A tryptophan in a loop of the target, an RNA pyrophosphohydrolase from Rhodospirillales, marks one edge of a site that combines hydrophobic patches with charged side chains. The binder is a helical miniprotein of 73 residues. All structures and outcomes here come from computational prediction, with no assay behind them.

Target: MSDAADHTTLPYRPCVGLMLFNAQGLVFTAKRIDTDIDAWQMPQGGIDAGESPRQAAFREMKEEIGTDSAEILGESADWLRYDLPADLVGKVWKGRFRGQEQKWFALRFTGRDCDIDIRTEHPEFCDWRWSRFDQLPDLVVPFKRDLYRAIVREFTPIASDLAVSAATRSNTGTI

Starting binder: QKKEILTKEEFIKEFKEEFRGLKENPDLKEFMEEFLEEYFKRNPFEGYSQQELKKAYDMFMEPLMIFVHRKNQ

Structure prediction before any mutation:
């Protein structure tokens, strides 16, 4: 019996992330109000006790974007994890977690742009825009870049299917 | 029920308890206090809900991660 609080035995804090596509296959991103970095991120947030990841995804969408008008296109196969820096393990979240694990959802937005409202009483974001799928890792803060590369890799088949579907509708023809 | 709406002082107490390990490092303690100062400038409410407190935890984590990653370079 060595250590009652071995950091390698701590769980990850469960979270969800949202890749929200519009009809043009662009992805919702928002700029954080609390940094001076010109960076754009996809919404994410913690899973509450008693919530499924799917329930958390729609709650987070409503809380951060002001609407939950979306349909699920897919879900990441595994939890995407990152560890806390050693300096922070045991010092944040009452020492309960070693890092975060995130289940990501690809969603199709079914509302209108005017339904999007990031102006909450506690704004996290100061601006939002539709961004290109392949640019996402270049837009986010550096420490999330590898995470975003993994998310983009995971959802490339969905993005490709959306592009095919959009092209088919535009052509109105066969083949 | 008294915990449903927190005063500013109660909010600060709960926030600092969630991140109590940061007080051992003067730089991280100062970073947290600066975050809280800016938070209340942007959110000058008469009371704060538990949901708002939980949201503030999430809002703090990303700038904290950036700060620590920059210092470790």
């Amino acid at each position: 019996m060595s250590d009652a609080a071995d950091h390698t035995t701590l769980p990850y804090r469960p979270c969800v992330g949202l890749m929200l596509f519009n009809a043009q296959g662009l992805v919702f991103t928002a700029k954080r109000i609390d940094t001076d970095i010109d960076a754009w991120q996809m919404p994410q947030g913690g899973i509450d006790a008693g919530e499924s990841p799917r329930q958390a995804a729609f709650r987070e969408m409503k809380e951060e974007i002001g609407t939950d008008s979306a349909e699920i296109l897919g879900e990441s196969a595994d939890w995407l994890r990152y560890d806390l820096p050693a300096d922070l393990v045991g010092k944040v979240w009452k020492g309960r977690f070693r890092g975060q694990e995130q289940k990501w959802f690809a969603l199709r937005f079914t509302g209108r742009d005017c339904d999007i409202d990031i102006r909450t009483e506690h704004p996290e974001f100061c601006d939002w825009r539709w961004s290109r799928f392949d640019q996402l890792p270049d837009l986010v803060v550096p420490f999330k870049r590898d995470l975003y590369r993994a998310i983009v890799r995971e959802f490339t088949p969905i993005a490709s299917d959306l592009a095919v579907s959009a092209a088919t509708r535009s052509n109105t023809g066969t083949i | 029920q008294k915990k449903e709406i927190l005063t500013k002082e109660e909010f600060i107490k709960e926030f600092k308890e969630e991140f109590r390990g940061l007080k051992e490092n003067p730089d991280l303690k100062e970073f947290m206090e600066e975050f809280l100062e800016e938070y209340f400038k942007r959110n000058p409410f008469e009371g704060y809900s538990q949901q708002e407190l939980k949201k503030a935890y999430d809002m703090f984590m990303e700038p904290l991660m950036i700060f620590v990653h920059r210092k470790n370079q």

Each round changes the running best, initially the starting binder, and is compared with it.

## Round 1

Is gain, loss or no change predicted from N43L, F45A and M59Q?

Prediction: A large loss. The binder's loop residues Asn43 and Phe45 both contact target His122, whereas leucine and alanine find no steady partner. In helix 4, Met59 rests against target Glu124, which glutamine only grazes. Backbone hydrogen bonds to the target's Trp93 loop also disappear, so the disturbance seems widespread.

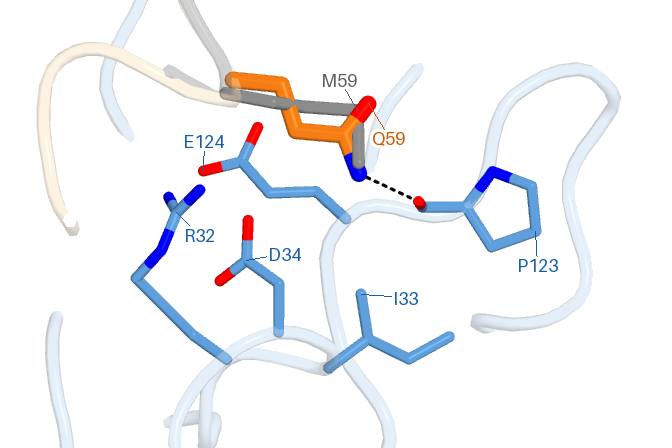
M59Q near target Arg32, Asp34 and Glu124, with the old side chain gray, the new one orange and target residues blue. These views use one predicted model apiece and draw its polar contacts as dashes; the text follows the consensus of the predictions, so the two can differ.

## Round 2

Does the E17Y, G21S, Y39D variant weaken or strengthen the modelled association?

Prediction: It weakens it greatly, leaving no reliable pose. Binder Gly21 forms a backbone hydrogen bond with target Lys91, an approach that a side chain might hinder. Binder Glu17 and Tyr39 only brush target Lys94 and His122, respectively. The cause cannot be singled out.

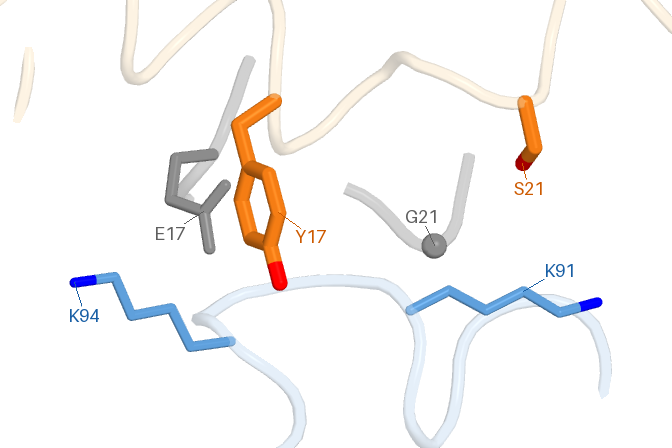
E17Y and G21S laid onto the earlier pose, beside target Lys91 and Lys94.

## Round 3

Does the F19Y, E52S, M65W variant gain or lose predicted affinity?

Prediction: It loses affinity. Binder Tyr19 keeps phenylalanine's contact with target Val92, but Ser52 gives up glutamate's hydrogen bond to target His122. Binder Trp65 retains methionine's partners, target Tyr82, Pro85 and Phe143, and reaches further residues. That broader contact does not bring a net benefit.

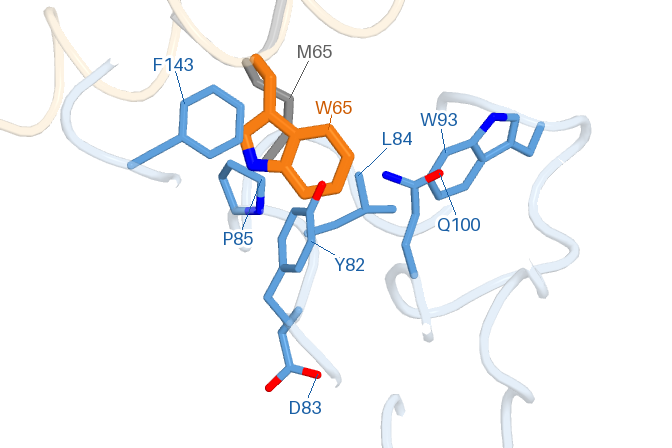
M65W among target Tyr82, Leu84, Pro85 and Phe143.

## Round 4

What do R42V and I66P bring in the model: gain, loss or no change?

Prediction: A large loss, with no dependable placement of the binder. Its Arg42 lies against target Ile33, and its Ile66 against target Ile37, Val141 and Phe143. Proline lacks a backbone amide hydrogen and probably distorts helix 4, although valine may contribute too.

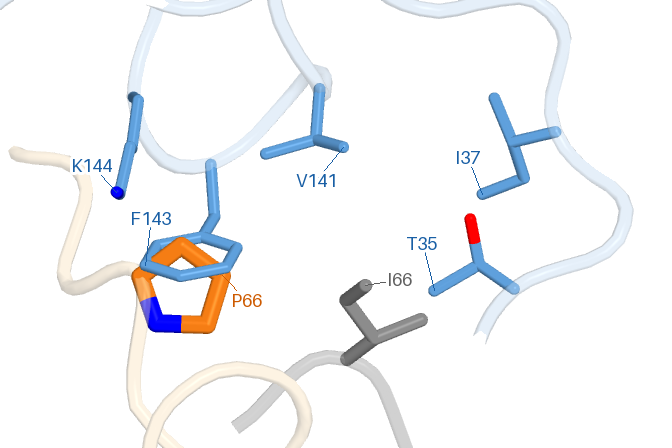
I66P laid onto the earlier pose, near target Ile37, Val141 and Phe143.

## Round 5

Are K55E and D58R expected to weaken or strengthen the association?

Prediction: They weaken it greatly. In helix 4, Lys55 forms salt bridges with target Glu64 and Glu124, and Asp58 with target Arg13. After the reversals, binder Glu55 sits near the like-charged target Asp34, and Arg58 has no steady partner. The site appears to need the original arrangement of charges.

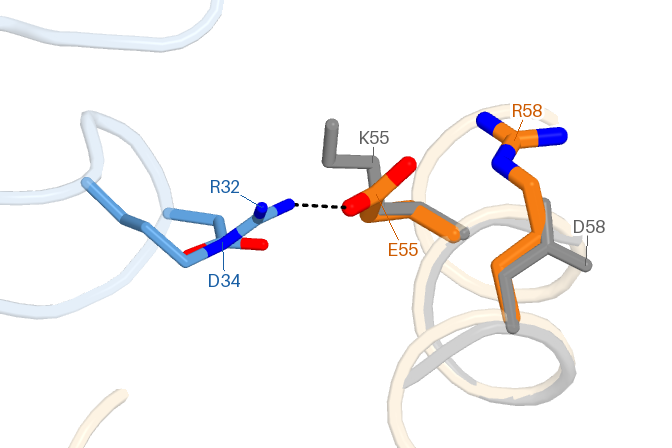
K55E and D58R near target Arg32 and Asp34, with the old binder laid onto the new pose.

## Round 6

Does predicted affinity rise or fall with E18K, M61L and L64Y?

Prediction: It falls sharply, and no trustworthy pose emerges. Binder Glu18 pairs with target Arg96, which lysine would be expected to repel. Binder Met61 covers target Val92 and Trp93, while Leu64 meets target Leu88, so reshaping either could also spoil the fit.

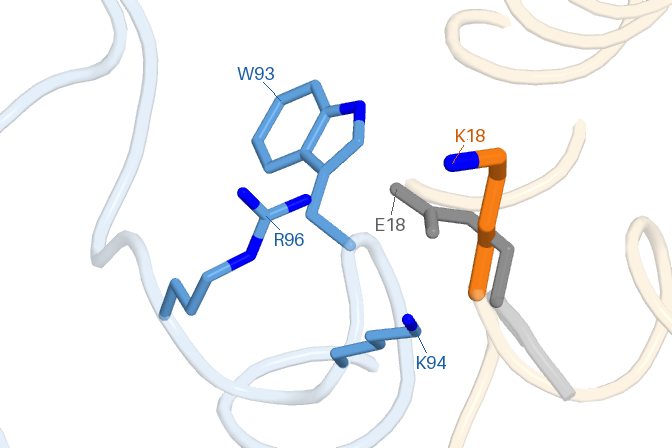
E18K laid onto the earlier pose, beside target Trp93, Lys94 and Arg96.

## Round 7

Gain, loss or no change in the model from N43L, F45Q and M65F?

Prediction: A large loss, leaving the pose uncertain. As in round 1, both binder loop residues that contact target His122 are replaced. A rigid ring at binder position 65 may also fit less well than flexible methionine, consistent with round 3.

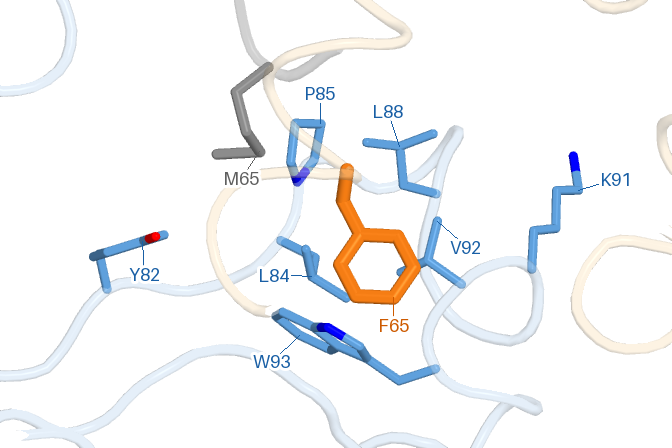
M65F laid onto the earlier pose, near target Tyr82, Leu84, Pro85 and Trp93.

## Round 8

Does the R42V, E52A, D58V variant weaken or strengthen predicted binding?

Prediction: It weakens it. Binder Val42 no longer reaches target Ile33, Ala52 cannot hydrogen-bond to target His122, and Val58 forfeits the salt bridge with target Arg13. These small nonpolar side chains seem to offer little in exchange.

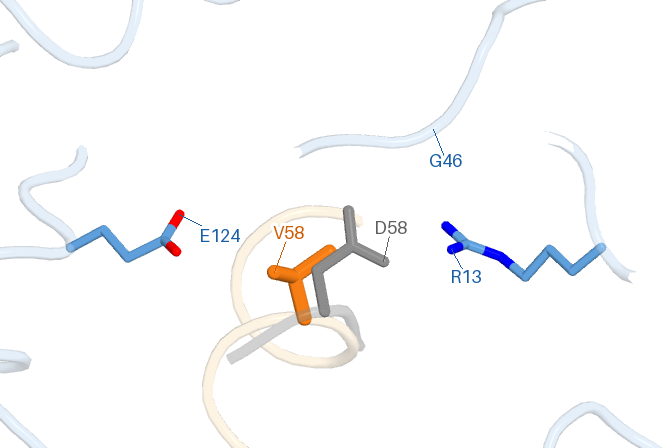
D58V near target Arg13, Gly46 and Glu124.

## Round 9

Do F19H and P63A raise or lower the expected affinity?

Prediction: They raise it. Binder His19 keeps phenylalanine's contact with target Val92, adds packing against Trp93 and hydrogen-bonds to that tryptophan's backbone. Ala63 largely surrenders proline's contact with target Asp34 but may make helix 4 more regular. Binder Glu62 also gains hydrogen bonds to target Gln44 and Tyr82. Either change could be responsible, and both enter the running best.

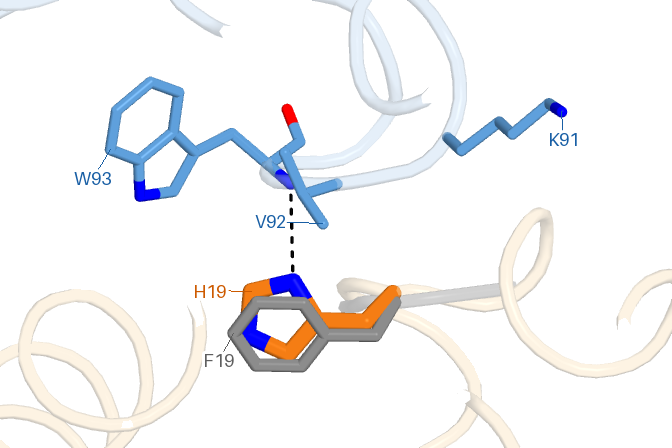
F19H beside target Lys91, Val92 and Trp93.

## Round 10

Is gain, loss or no change expected from L22W and R70N?

Prediction: A large loss. In the running best, Leu22 of helix 2 touches target Val92, while Arg70 pairs with target Asp36 and lies along Ile37. Neither replacement holds a steady contact. Tryptophan may be too bulky, and asparagine is shorter than arginine and uncharged.

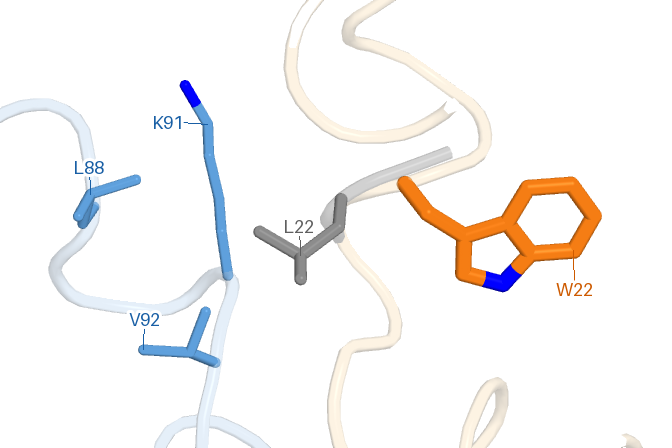
L22W near target Leu88, Lys91 and Val92.

## Round 11

Do E17K and L64F weaken or strengthen the computed association?

Prediction: They weaken it. Binder Phe64 adds target Val92 to leucine's contact with Leu88, but binder Val68 loses touch with target Pro85, perhaps displaced by the ring. Binder Lys17, like glutamate before it, only grazes target Lys94, though now with the same charge.

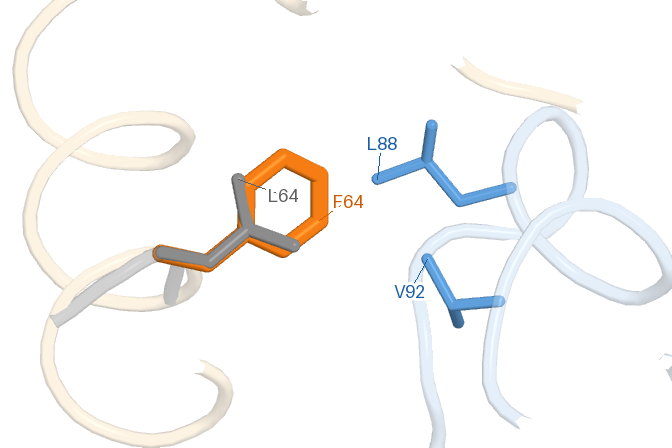
L64F beside target Leu88 and Val92.

## Round 12

Does the G21Q, E62R variant gain or lose modelled affinity?

Prediction: It loses heavily, with no credible pose. Binder Glu62 pairs with target Lys144 and lies against Arg32, an unpromising setting for arginine. Glutamine also replaces the binder's glycine next to target Lys91, a position altered in round 2 with a similar result. Either could explain the loss.

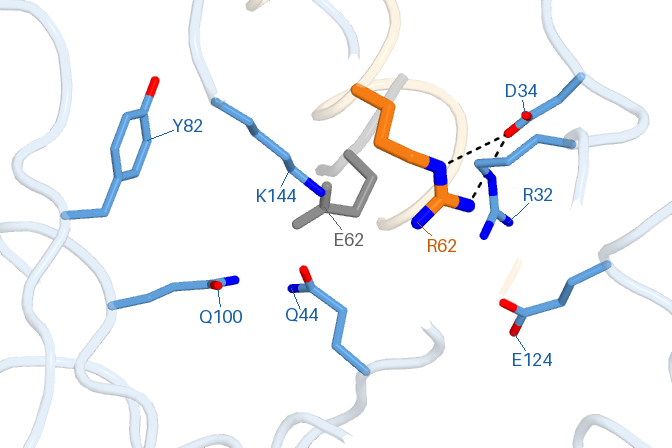
G21Q's companion change, E62R, among target Arg32, Gln44, Tyr82 and Lys144.

## Round 13

What is predicted for D58M and H69T: gain, loss or no change?

Prediction: A large loss. Binder Met58 reaches target Cys15, Gly45 and Gln100, but sacrifices aspartate's salt bridge to Arg13 and hydrogen bond to the Gly46 backbone. Binder Thr69 scarcely meets target Phe143, whereas histidine rests on both it and Pro85. The new packing apparently cannot compensate.

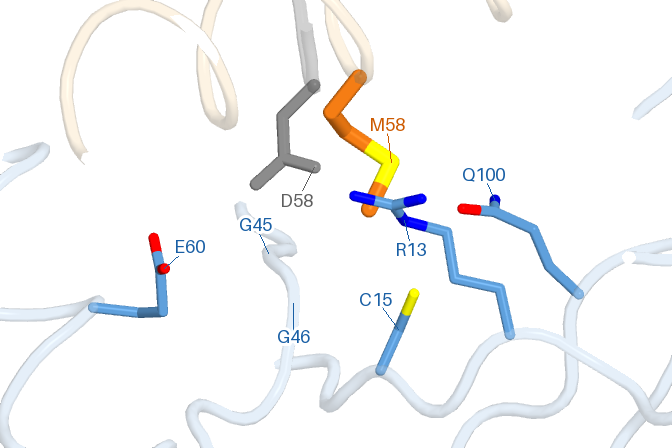
D58M near target Arg13, Cys15, Gly45, Gly46 and Gln100.

## Round 14

Should L64M and I66S weaken or strengthen binding in the model?

Prediction: They weaken it. Binder Met64 preserves the contact with target Leu88. Ser66 still touches target Phe143 but loses isoleucine's hold on Ile37 and Val141, plausibly because it is small and polar. Farther away, binder His19 loses its contacts with target Trp93.

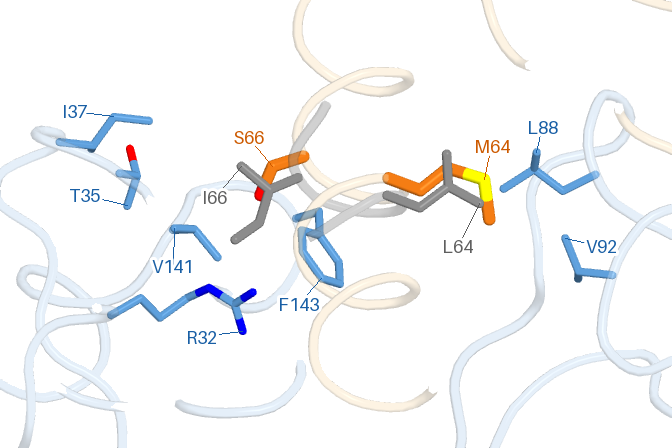
I66S and L64M near target Ile37, Leu88, Val141 and Phe143.

## Round 15

Is the E17D, F35W, E52Q variant predicted to gain or lose affinity?

Prediction: It gains affinity. Binder Asp17 forms a salt bridge with target Lys94, which glutamate only brushed. In helix 3, Trp35 keeps phenylalanine's packing against target Asp34 and adds a hydrogen bond. Binder Gln52 preserves the hydrogen bond to target His122 while removing a negative charge near Glu121. All three plausibly help, and they join the running best together.

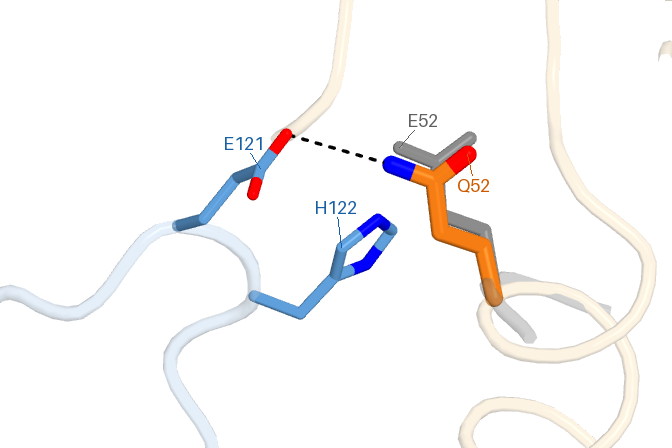
E52Q beside target Glu121 and His122.

## Round 16

Gain, loss or no change in computed binding from K13E, E38G and E62G?

Prediction: Essentially no change, so the running best stands. Binder positions 13 and 38 have no steady target contact before or after. Gly62 abandons hydrogen bonds to target Gln44, Tyr82 and Gln100 and the salt bridge to Lys144. The contacts do not explain why this costs so little.

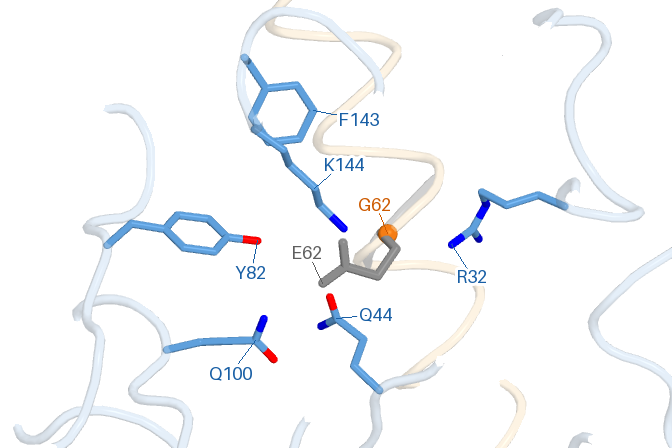
E62G near target Arg32, Gln44, Tyr82, Gln100 and Lys144.

## What the predictions favor

The best design overall comes from round 15 and carries E17D, F19H, F35W, E52Q and P63A. Its interface is confidently modelled, and it is predicted to bind better than the start.

Final binder: QKKEILTKEEFIKEFKDEHRGLKENPDLKEFMEEWLEEYFKRNPFEGYSQQQLKKAYDMFMEALMIFVHRKNQ

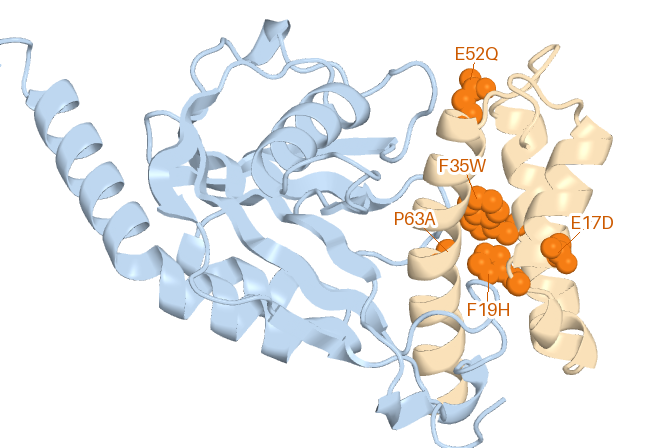
The final complex, with the target pale blue, the binder pale orange and side chains that differ from the start as orange spheres.

Because changes come in groups, each preference is an inference. Along helix 4, the predictions favor nonaromatic hydrophobic side chains at binder Met61, Leu64, Met65 and Ile66, facing target Trp93, Leu88, Tyr82 and Ile37, respectively, with binder His69 against target Phe143. They also favor binder Lys55 toward the target's glutamates and binder Asp58 toward target Arg13. Binder Glu62 appears dispensable despite its many contacts.

At the target's Trp93 loop, the favored binder has acidic residues at 17 and 18, a hydrogen-bonding ring at 19, glycine at 21 and leucine at 22. Target Asp34 suits a hydrogen-bond donor such as binder Trp35, and target His122 suits neutral, polar Gln52 with the binder's nearby loop preserved.

The predictions argue against reversing paired charges, putting proline in helix 4, shortening side chains that reach hydrophobic patches, and adding bulk merely to make more contacts.